Variants of a minibinder against a DUF3168 domain-containing protein

The target was a DUF3168 domain-containing protein from Hafniaceae.

Target sequence: MIEQAIKTELEALTGLPVYPLLLPADVVEGITYQCVSDPPLETGLVRTSVVRARFQIRIIILNDYTRLKTLDRQIWGKWQTIRHGFIADFPVQYVERGNLRETPTPQTSNQQLYDLLREYFITYVEVSP

Starting binder sequence: SIAAQGRAAFEEERAELRRYFKKSGLTDLVLPFTAKDDDGEPRERVLAIHFRDDEFSYWLAQQ

Computed backbone of the complex, before any changes:
């Protein structure tokens, strides 16, 4: 549900292929996503179907660190405007930007693979009415 | 009071929330807001909001 919306949105924003968890072996540049937690939003004793999910979005780019940073800024540029809105066609109340981790991973043949991990907290209704 | 500030936060958002509930088809969501307690200290609080039959029900969520 929301994972498909994230995939669709990120592909449209970046033009890169987007996959869960890991890129396929034959894909050099792309984006991965992973939900690492999705606890219900803390509202005290009243239980709601609203969750605040922690997603890790990983951008992997060959030989172009500037493009990596630009893509990270472009994603947040769109998602920071969400307030009672949508990712693609999936209802999302809020997106909050979290941690950043950048890792250079040397490759063979004089190539440099740049890996940027950005966390987002996405607040949405887990179950449809 | 925190409850009065919650009611004010809801009223500021009422029209936007109505449009969003109708477009999204959802019946329940939350509205976070910042409120000051009796000492003037800012606190993050949450309204739980329910929308059914074009009418709102909402209440201050604990914590």
């Amino acid at each position: 549900m929301i994972e498909q919306a994230i995939k669709t949105e990120l592909e449209a924003l970046t033009g890169l292929p987007v996959y869960p968890l890991l890129l396929p072996a034959d894909v050099v540049e792309g984006i991965t996503y992973q939900c690492v937690s999705d606890p219900p939003l803390e509202t005290g004793l009243v239980r709601t179907s609203v969750v605040r999910a922690r997603f890790q979005i990983r951008i992997i780019i060959l030989n172009d660190y500037t493009r990596l940073k630009t893509l990270d800024r472009q994603i947040w540029g769109k998602w920071q405007t969400i307030r009672h809105g949508f990712i693609a066609d999936f209802p999302v109340q809020y997106v909050e930007r979290g941690n950043l981790r950048e890792t250079p991973t040397p490759q063979t043949s004089n190539q440099q693979l740049y890996d940027l991990l950005r966390e987002y907290f996405i607040t949405y209704v887990e179950v449809s009415p | 009071s925190i409850a009065a500030q919650g009611r004010a936060a809801f009223e500021e958002e009422r029209a936007e929330l109505r449009r969003y509930f109708k477009k999204s088809g959802l019946t329940d969501l939350v509205l976070p807001f910042t409120a000051k307690d009796d000492d003037g200290e800012p606190r993050e609080r949450v309204l739980a909001i329910h929308f059914r039959d074009d009418e709102f029900s909402y209440w201050l969520a604990q914590q």

All structures and outcomes here were predicted by computer, and none has been tested experimentally.

The first variant changed L to G at position 31 and A to L at position 61, and ranked lower than the starting design, which remained the reference. Binder L31, in the first strand, had only grazed target R83 and H84, while the loop residue A61 had rested on target T43. The variant could not be placed reliably on the target. Glycine may have loosened the strand, but its effect could not be separated from that of the larger side chain at 61.

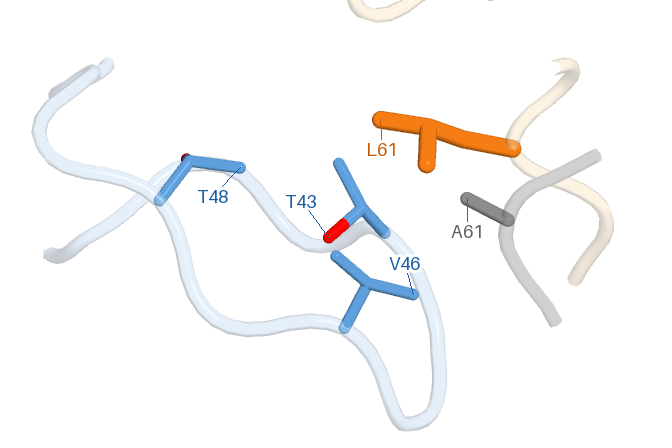
A to L at position 61 beside target T43, V46 and T48, with the old side chain gray, the new one orange and target residues blue. The close-ups each come from a single predicted structure, whose polar contacts are dashed; some don't hold up in repeat predictions, and the text doesn't count them.

With E to H at position 16 and K to R at position 23, the design came out ahead in the prediction and became the reference. Both sites lay in the binder's first helix. H16 brushed target R83 and H84, where glutamate had reached only R83, and R23 lay against target F86 as lysine had. Elsewhere, binder L29 gained contact with target H84, the backbone of binder V30 formed a hydrogen bond to that histidine, and binder W59 met target V46. Binder Q62 lost its backbone bond to target G44.

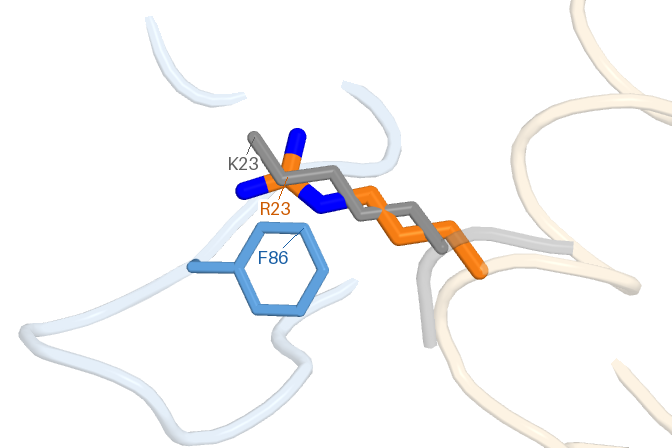
K to R at position 23 beside target F86.

D to E at position 28 ranked far lower. In the first strand, binder D28 had sat against target T48, and the variant had no dependable binding position. Glutamate keeps the charge and adds just one methylene group, and the contacts did not explain so large a drop.

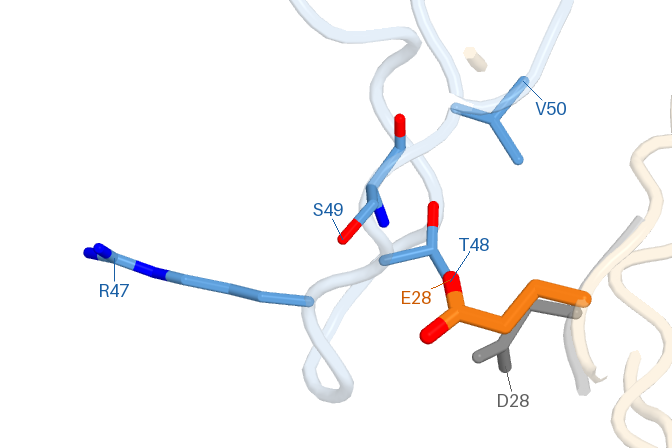
D to E at position 28, laid onto the reference's pose, with target R47, T48, S49 and V50.

A variant combining L to E at position 17, A to S at position 48 and A to E at position 61 came out behind. Binder L17 had leaned on target H84, and both alanines on target T43. All three substitutions put polar groups where nonpolar side chains had met the target. Such groups are costly to bury without a partner, which may be why the modelled complex became uncertain.

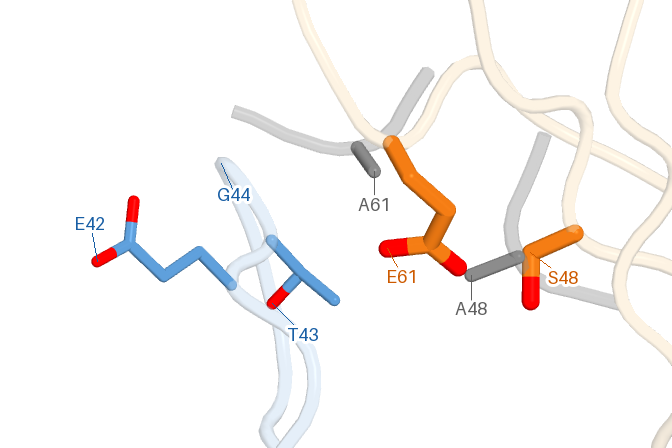
A to E at position 61 and A to S at position 48 near target E42, T43 and G44.

L to P at position 31, on its own, ranked lower and left the binder's placement in doubt. The leucine had made only glancing contact with target R83 and H84, so the cost may have been structural. Proline lacks a backbone amide hydrogen and fits strands poorly, and here it directly followed binder V30, whose backbone bonded to the target.

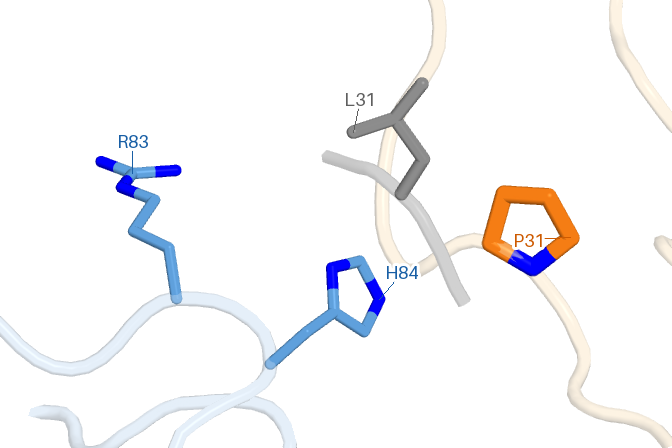
L to P at position 31 beside target R83 and H84.

Pairing L to T at position 31 with Q to R at position 62 put the design behind the reference, with no clear docking arrangement. Binder L31 had skimmed target R83 and H84, and binder Q62 the target loop from E42 to G44. Threonine generally suits strands, so leucine's nonpolar bulk may have mattered too, although the arginine could equally have been responsible.

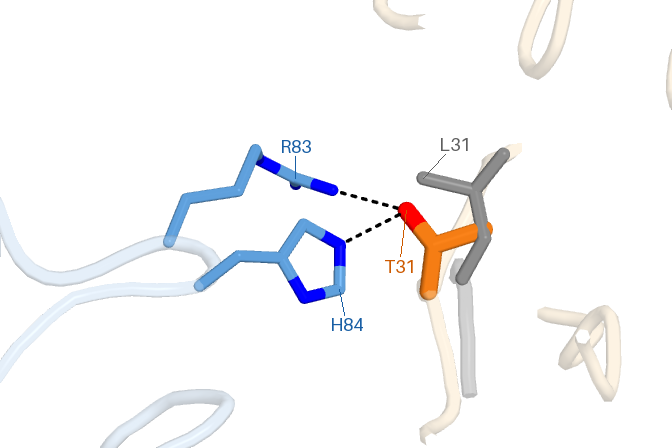
L to T at position 31 beside target R83 and H84.

The variant with L to I at position 17 and Y to R at position 20 fell far behind. Binder L17 had touched target H84. Binder Y20 had covered target H84, G85 and F86 and hydrogen-bonded to the target backbone at G85 and V92. No trustworthy complex emerged. Losing a ring that supplied both packing and a polar tip was a plausible cause, though the isoleucine was not tested separately.

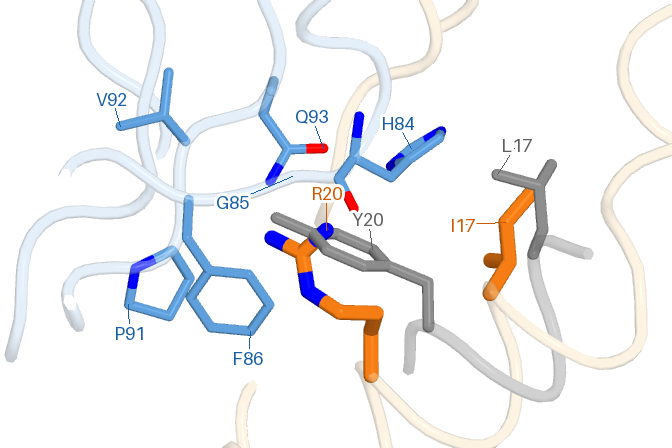
Y to R at position 20 and L to I at position 17 with target H84 to F86 and P91 to Q93.

E to R at position 13, L to A at position 31 and L to R at position 60 together ranked far lower. In the reference, binder E13 had no consistent target partner, L31 lightly touched target R83 and H84, and L60, in the third strand, just reached target T43. The variant's position was unresolved, and these sparse contacts did not account for the loss. Removing two leucines might have disturbed the binder's own fold.

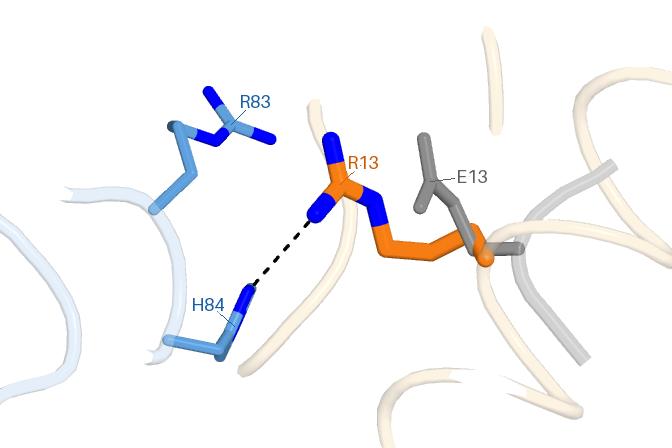
E to R at position 13 near target R83 and H84.

Changing Y to F at position 20, R to Q at position 23 and L to M at position 26 gave a lower-ranked design that was not docked with any certainty. Phenylalanine kept the ring but lacked the hydroxyl for bonding to the backbone of target G85 and V92. That may have contributed, but so may the changes to binder R23, which had rested on target F86, and L26, which had met target P91 and V125.

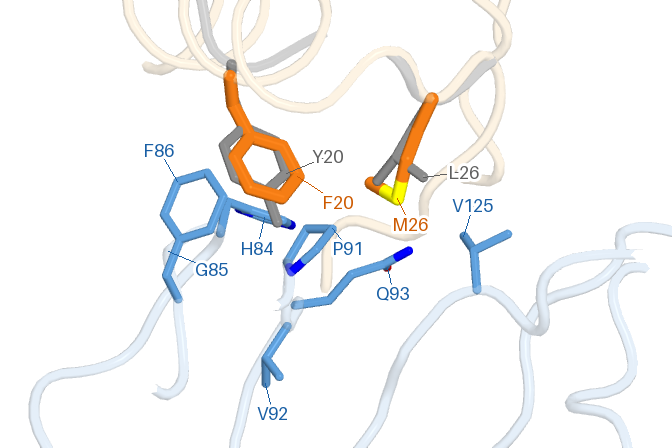
Y to F at position 20 and L to M at position 26 with target H84 to F86, P91 to Q93 and V125.

Y to L at position 20 came out far behind, with no reliable fit to the target. This single substitution isolated the tyrosine. Leucine is hydrophobic but offers neither a flat ring nor a hydroxyl, so nonpolar character alone was apparently not enough for the patch around target H84, G85 and F86.

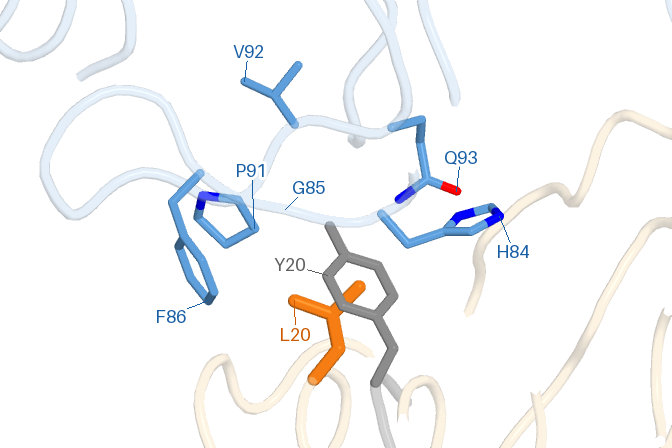
Y to L at position 20 with target H84 to F86 and P91 to Q93.

L to A at position 29 ranked far higher and was carried forward as the new reference. In the first strand, binder L29 had pressed on target H84 and Q93, which alanine only brushed. Binder Y20 now lay against target P91 as well, and exchanged its bonds to the backbone of target G85 and V92 for one to target Q93. The leucine may have crowded this spot, so that trimming it let the tyrosine settle differently. A side chain can touch the target without helping.

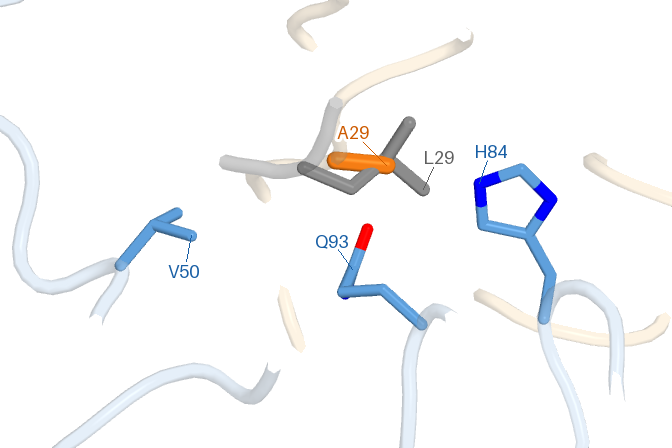
L to A at position 29 beside target V50, H84 and Q93.

Substituting Y to N at position 20 left the design far behind the new reference and without a credible placement. Asparagine can form hydrogen bonds, but it was probably too small to span target H84, G85, F86 and P91 and still reach target Q93 as the tyrosine had.

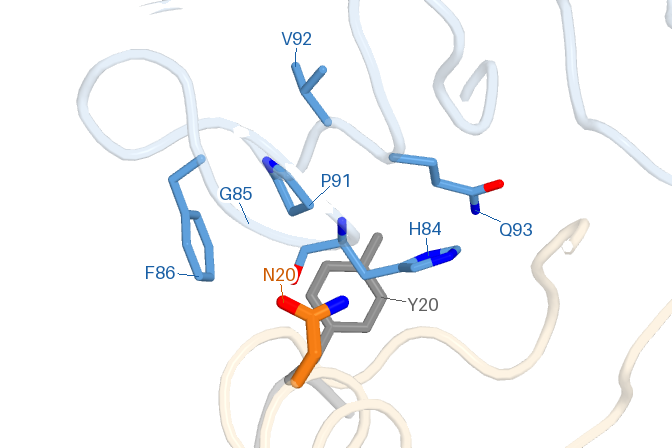
Y to N at position 20 with target H84 to F86 and P91 to Q93.

A variant carrying Y to S at position 20, D to P at position 28 and Q to N at position 62 ranked far lower, and its binding mode was unclear. Serine removed the ring, and proline entered the strand where binder D28 had grazed target Q93 and V125. Binder Q62 had made backbone hydrogen bonds with target T43 and G44. Losing the tyrosine could have been enough, judging by the single substitutions there.

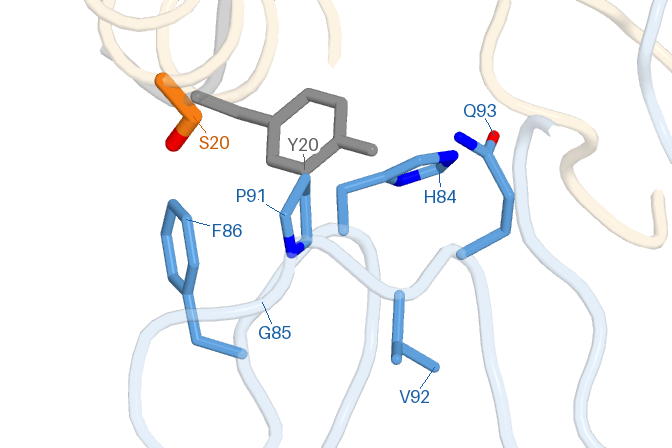
Y to S at position 20, laid onto the reference's pose, with target H84 to F86 and P91 to Q93.

D to E at position 28, V to M at position 46 and A to V at position 48 came out ahead together, and all three passed into the reference. Binder E28 lay against target T48 and hydrogen-bonded to the backbone of target S49. In the second strand, where neither old residue had held a steady contact, binder M46 reached target L41 and V48 met target T43 and T48. The larger side chains seemed to close gaps, though none could be credited alone. The same glutamate had ranked far lower by itself in an earlier reference, suggesting that its effect depended on its neighbors.

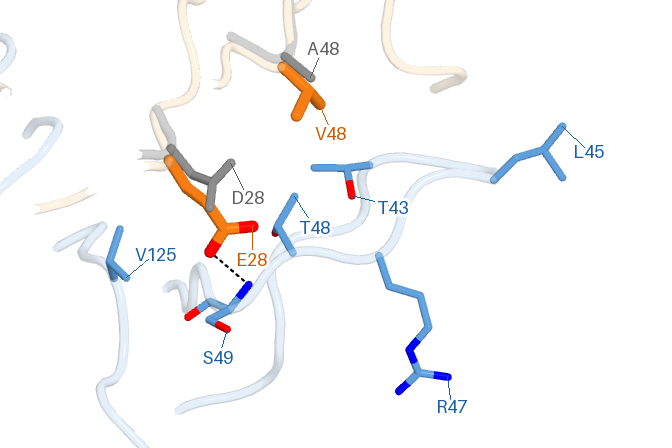
D to E at position 28 and A to V at position 48 with target T43, L45, R47, T48, S49 and V125.

The combination of L to H at position 17, V to F at position 30 and Q to S at position 62 ranked lower. Binder H17 added a hydrogen bond to target H84, F30 kept valine's backbone bonds while spreading onto target T43 and T48, and R23 gained a salt bridge with target D89. However, binder S62 gave up the contact with target L45, Y20 lost its bond to target Q93, and E28 lost its hold on target T48 and S49. The phenylalanine may have displaced the glutamate, and the new contacts apparently did not repay the losses.

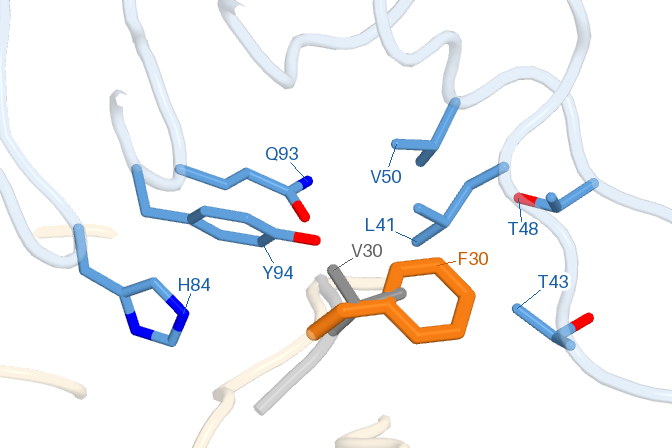
V to F at position 30 among target L41, T43, T48, V50, H84, Q93 and Y94.

With L to F at position 17, A to G at position 29 and A to I at position 61, the design came out about level, and the reference was kept. Binder F17 and I61 met the same partners as their predecessors, target H84 and T43 respectively. Binder G29 only skimmed target Q93, and Y20 regained a bond to the backbone of target V92. The extra bulk at 17 and 61 seemed tolerated in this combination, with no evident benefit.

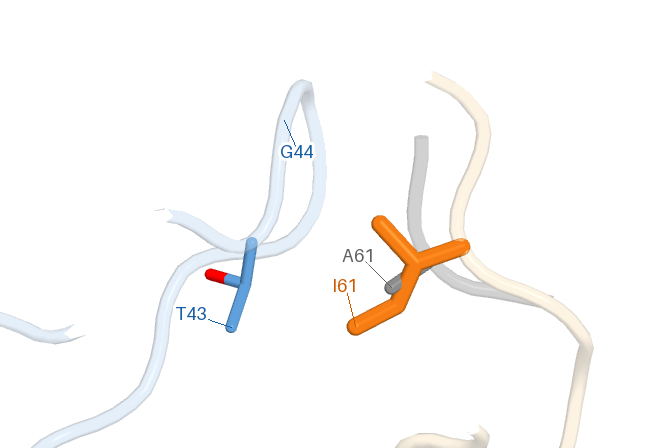
A to I at position 61 beside target T43 and G44.

S to Y at position 24, V to H at position 30 and M to W at position 46 sent the design far down the ranking. Binder S24 had fitted against target F86 and P91, V30 against target L41, V50 and Q93, and M46 against target L41. The prediction gave no firm position for the variant. Three bulky rings at sites already in contact may have overfilled the interface, with histidine also bringing polarity to a largely nonpolar spot.

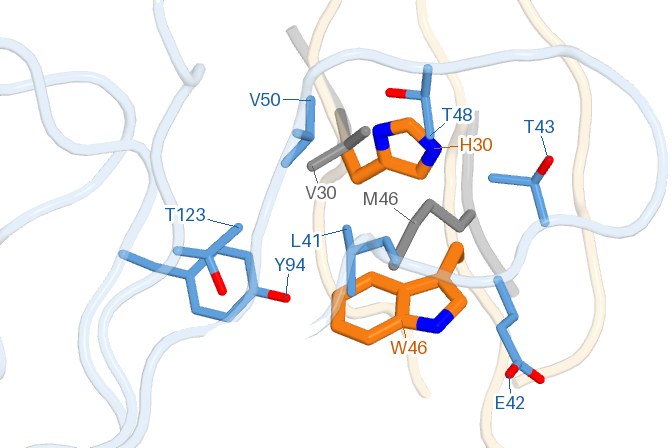
V to H at position 30 and M to W at position 46 with target residues including L41, T43, T48 and V50.

The variant with L to K at position 26 and E to R at position 28 came out behind. Binder K26 preserved leucine's contacts with target P91 and V125 and added a bond to the backbone of V125. Binder R28 only grazed target T48, S49, Q93 and V125, lacking glutamate's bond to S49, and Y20 lost contact with target G85. Arginine's side chain donates hydrogen bonds where glutamate's accepts them, which could explain the missing bond, though neither substitution was tested alone.

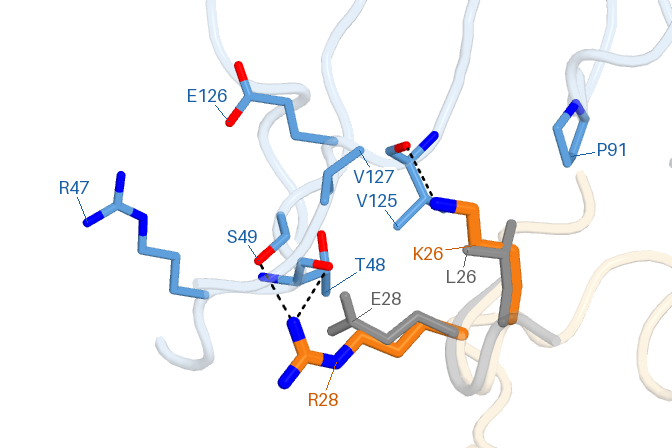
E to R at position 28 and L to K at position 26 with target R47 to S49, P91 and V125 to V127.

R to K at position 23 left the ranking essentially unchanged, so the reference kept arginine. Both long side chains lay against target F86. This hinted that the earlier gain from changing positions 16 and 23 together owed more to H16, although the surrounding sequence had since changed.

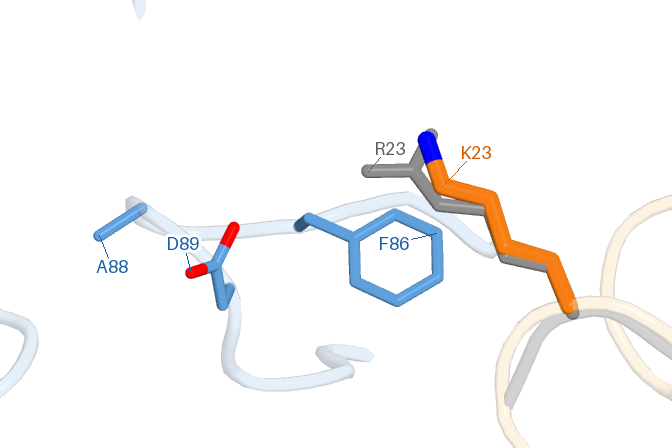
R to K at position 23 beside target F86, A88 and D89.

The best design overall carried E to H at position 16, K to R at position 23, D to E at position 28, L to A at position 29, V to M at position 46 and A to V at position 48. It ranked far higher than the start, and its interface was predicted with confidence.

Final binder sequence: SIAAQGRAAFEEERAHLRRYFKRSGLTEAVLPFTAKDDDGEPRERMLVIHFRDDEFSYWLAQQ

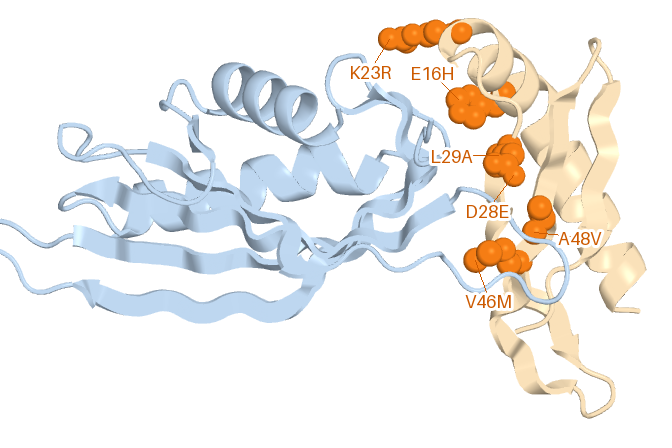
The whole final complex, with the target pale blue, the binder pale orange and the side chains that differ from the start as orange spheres.

Against this target, the predictions favored a tyrosine at binder position 20, lying across target H84, G85, F86 and P91 and bonding to target Q93. Around it, the best design had H16 bonded to the backbone of target R83 and H84, a nonpolar residue at 17 on target H84, a small S24 against target F86 and P91, and L26 on target P91 and V125. Either arginine or lysine served at 23.

In the binder's strands, the predictions favored a small residue at 29, leucine at 31, and a compact V30 that met target L41 and V50 while its backbone bonded to target H84 and Q93. Binder E28, M46 and V48 were favored as a set, reaching target L41, T43, T48 and S49. The clearest things to avoid were replacing Y20, returning to leucine at 29 and putting proline at 31. On the weaker evidence of combined substitutions, the predictions also disfavored other replacements of L31, rings at 30, polar residues at 17 and arginine at 28.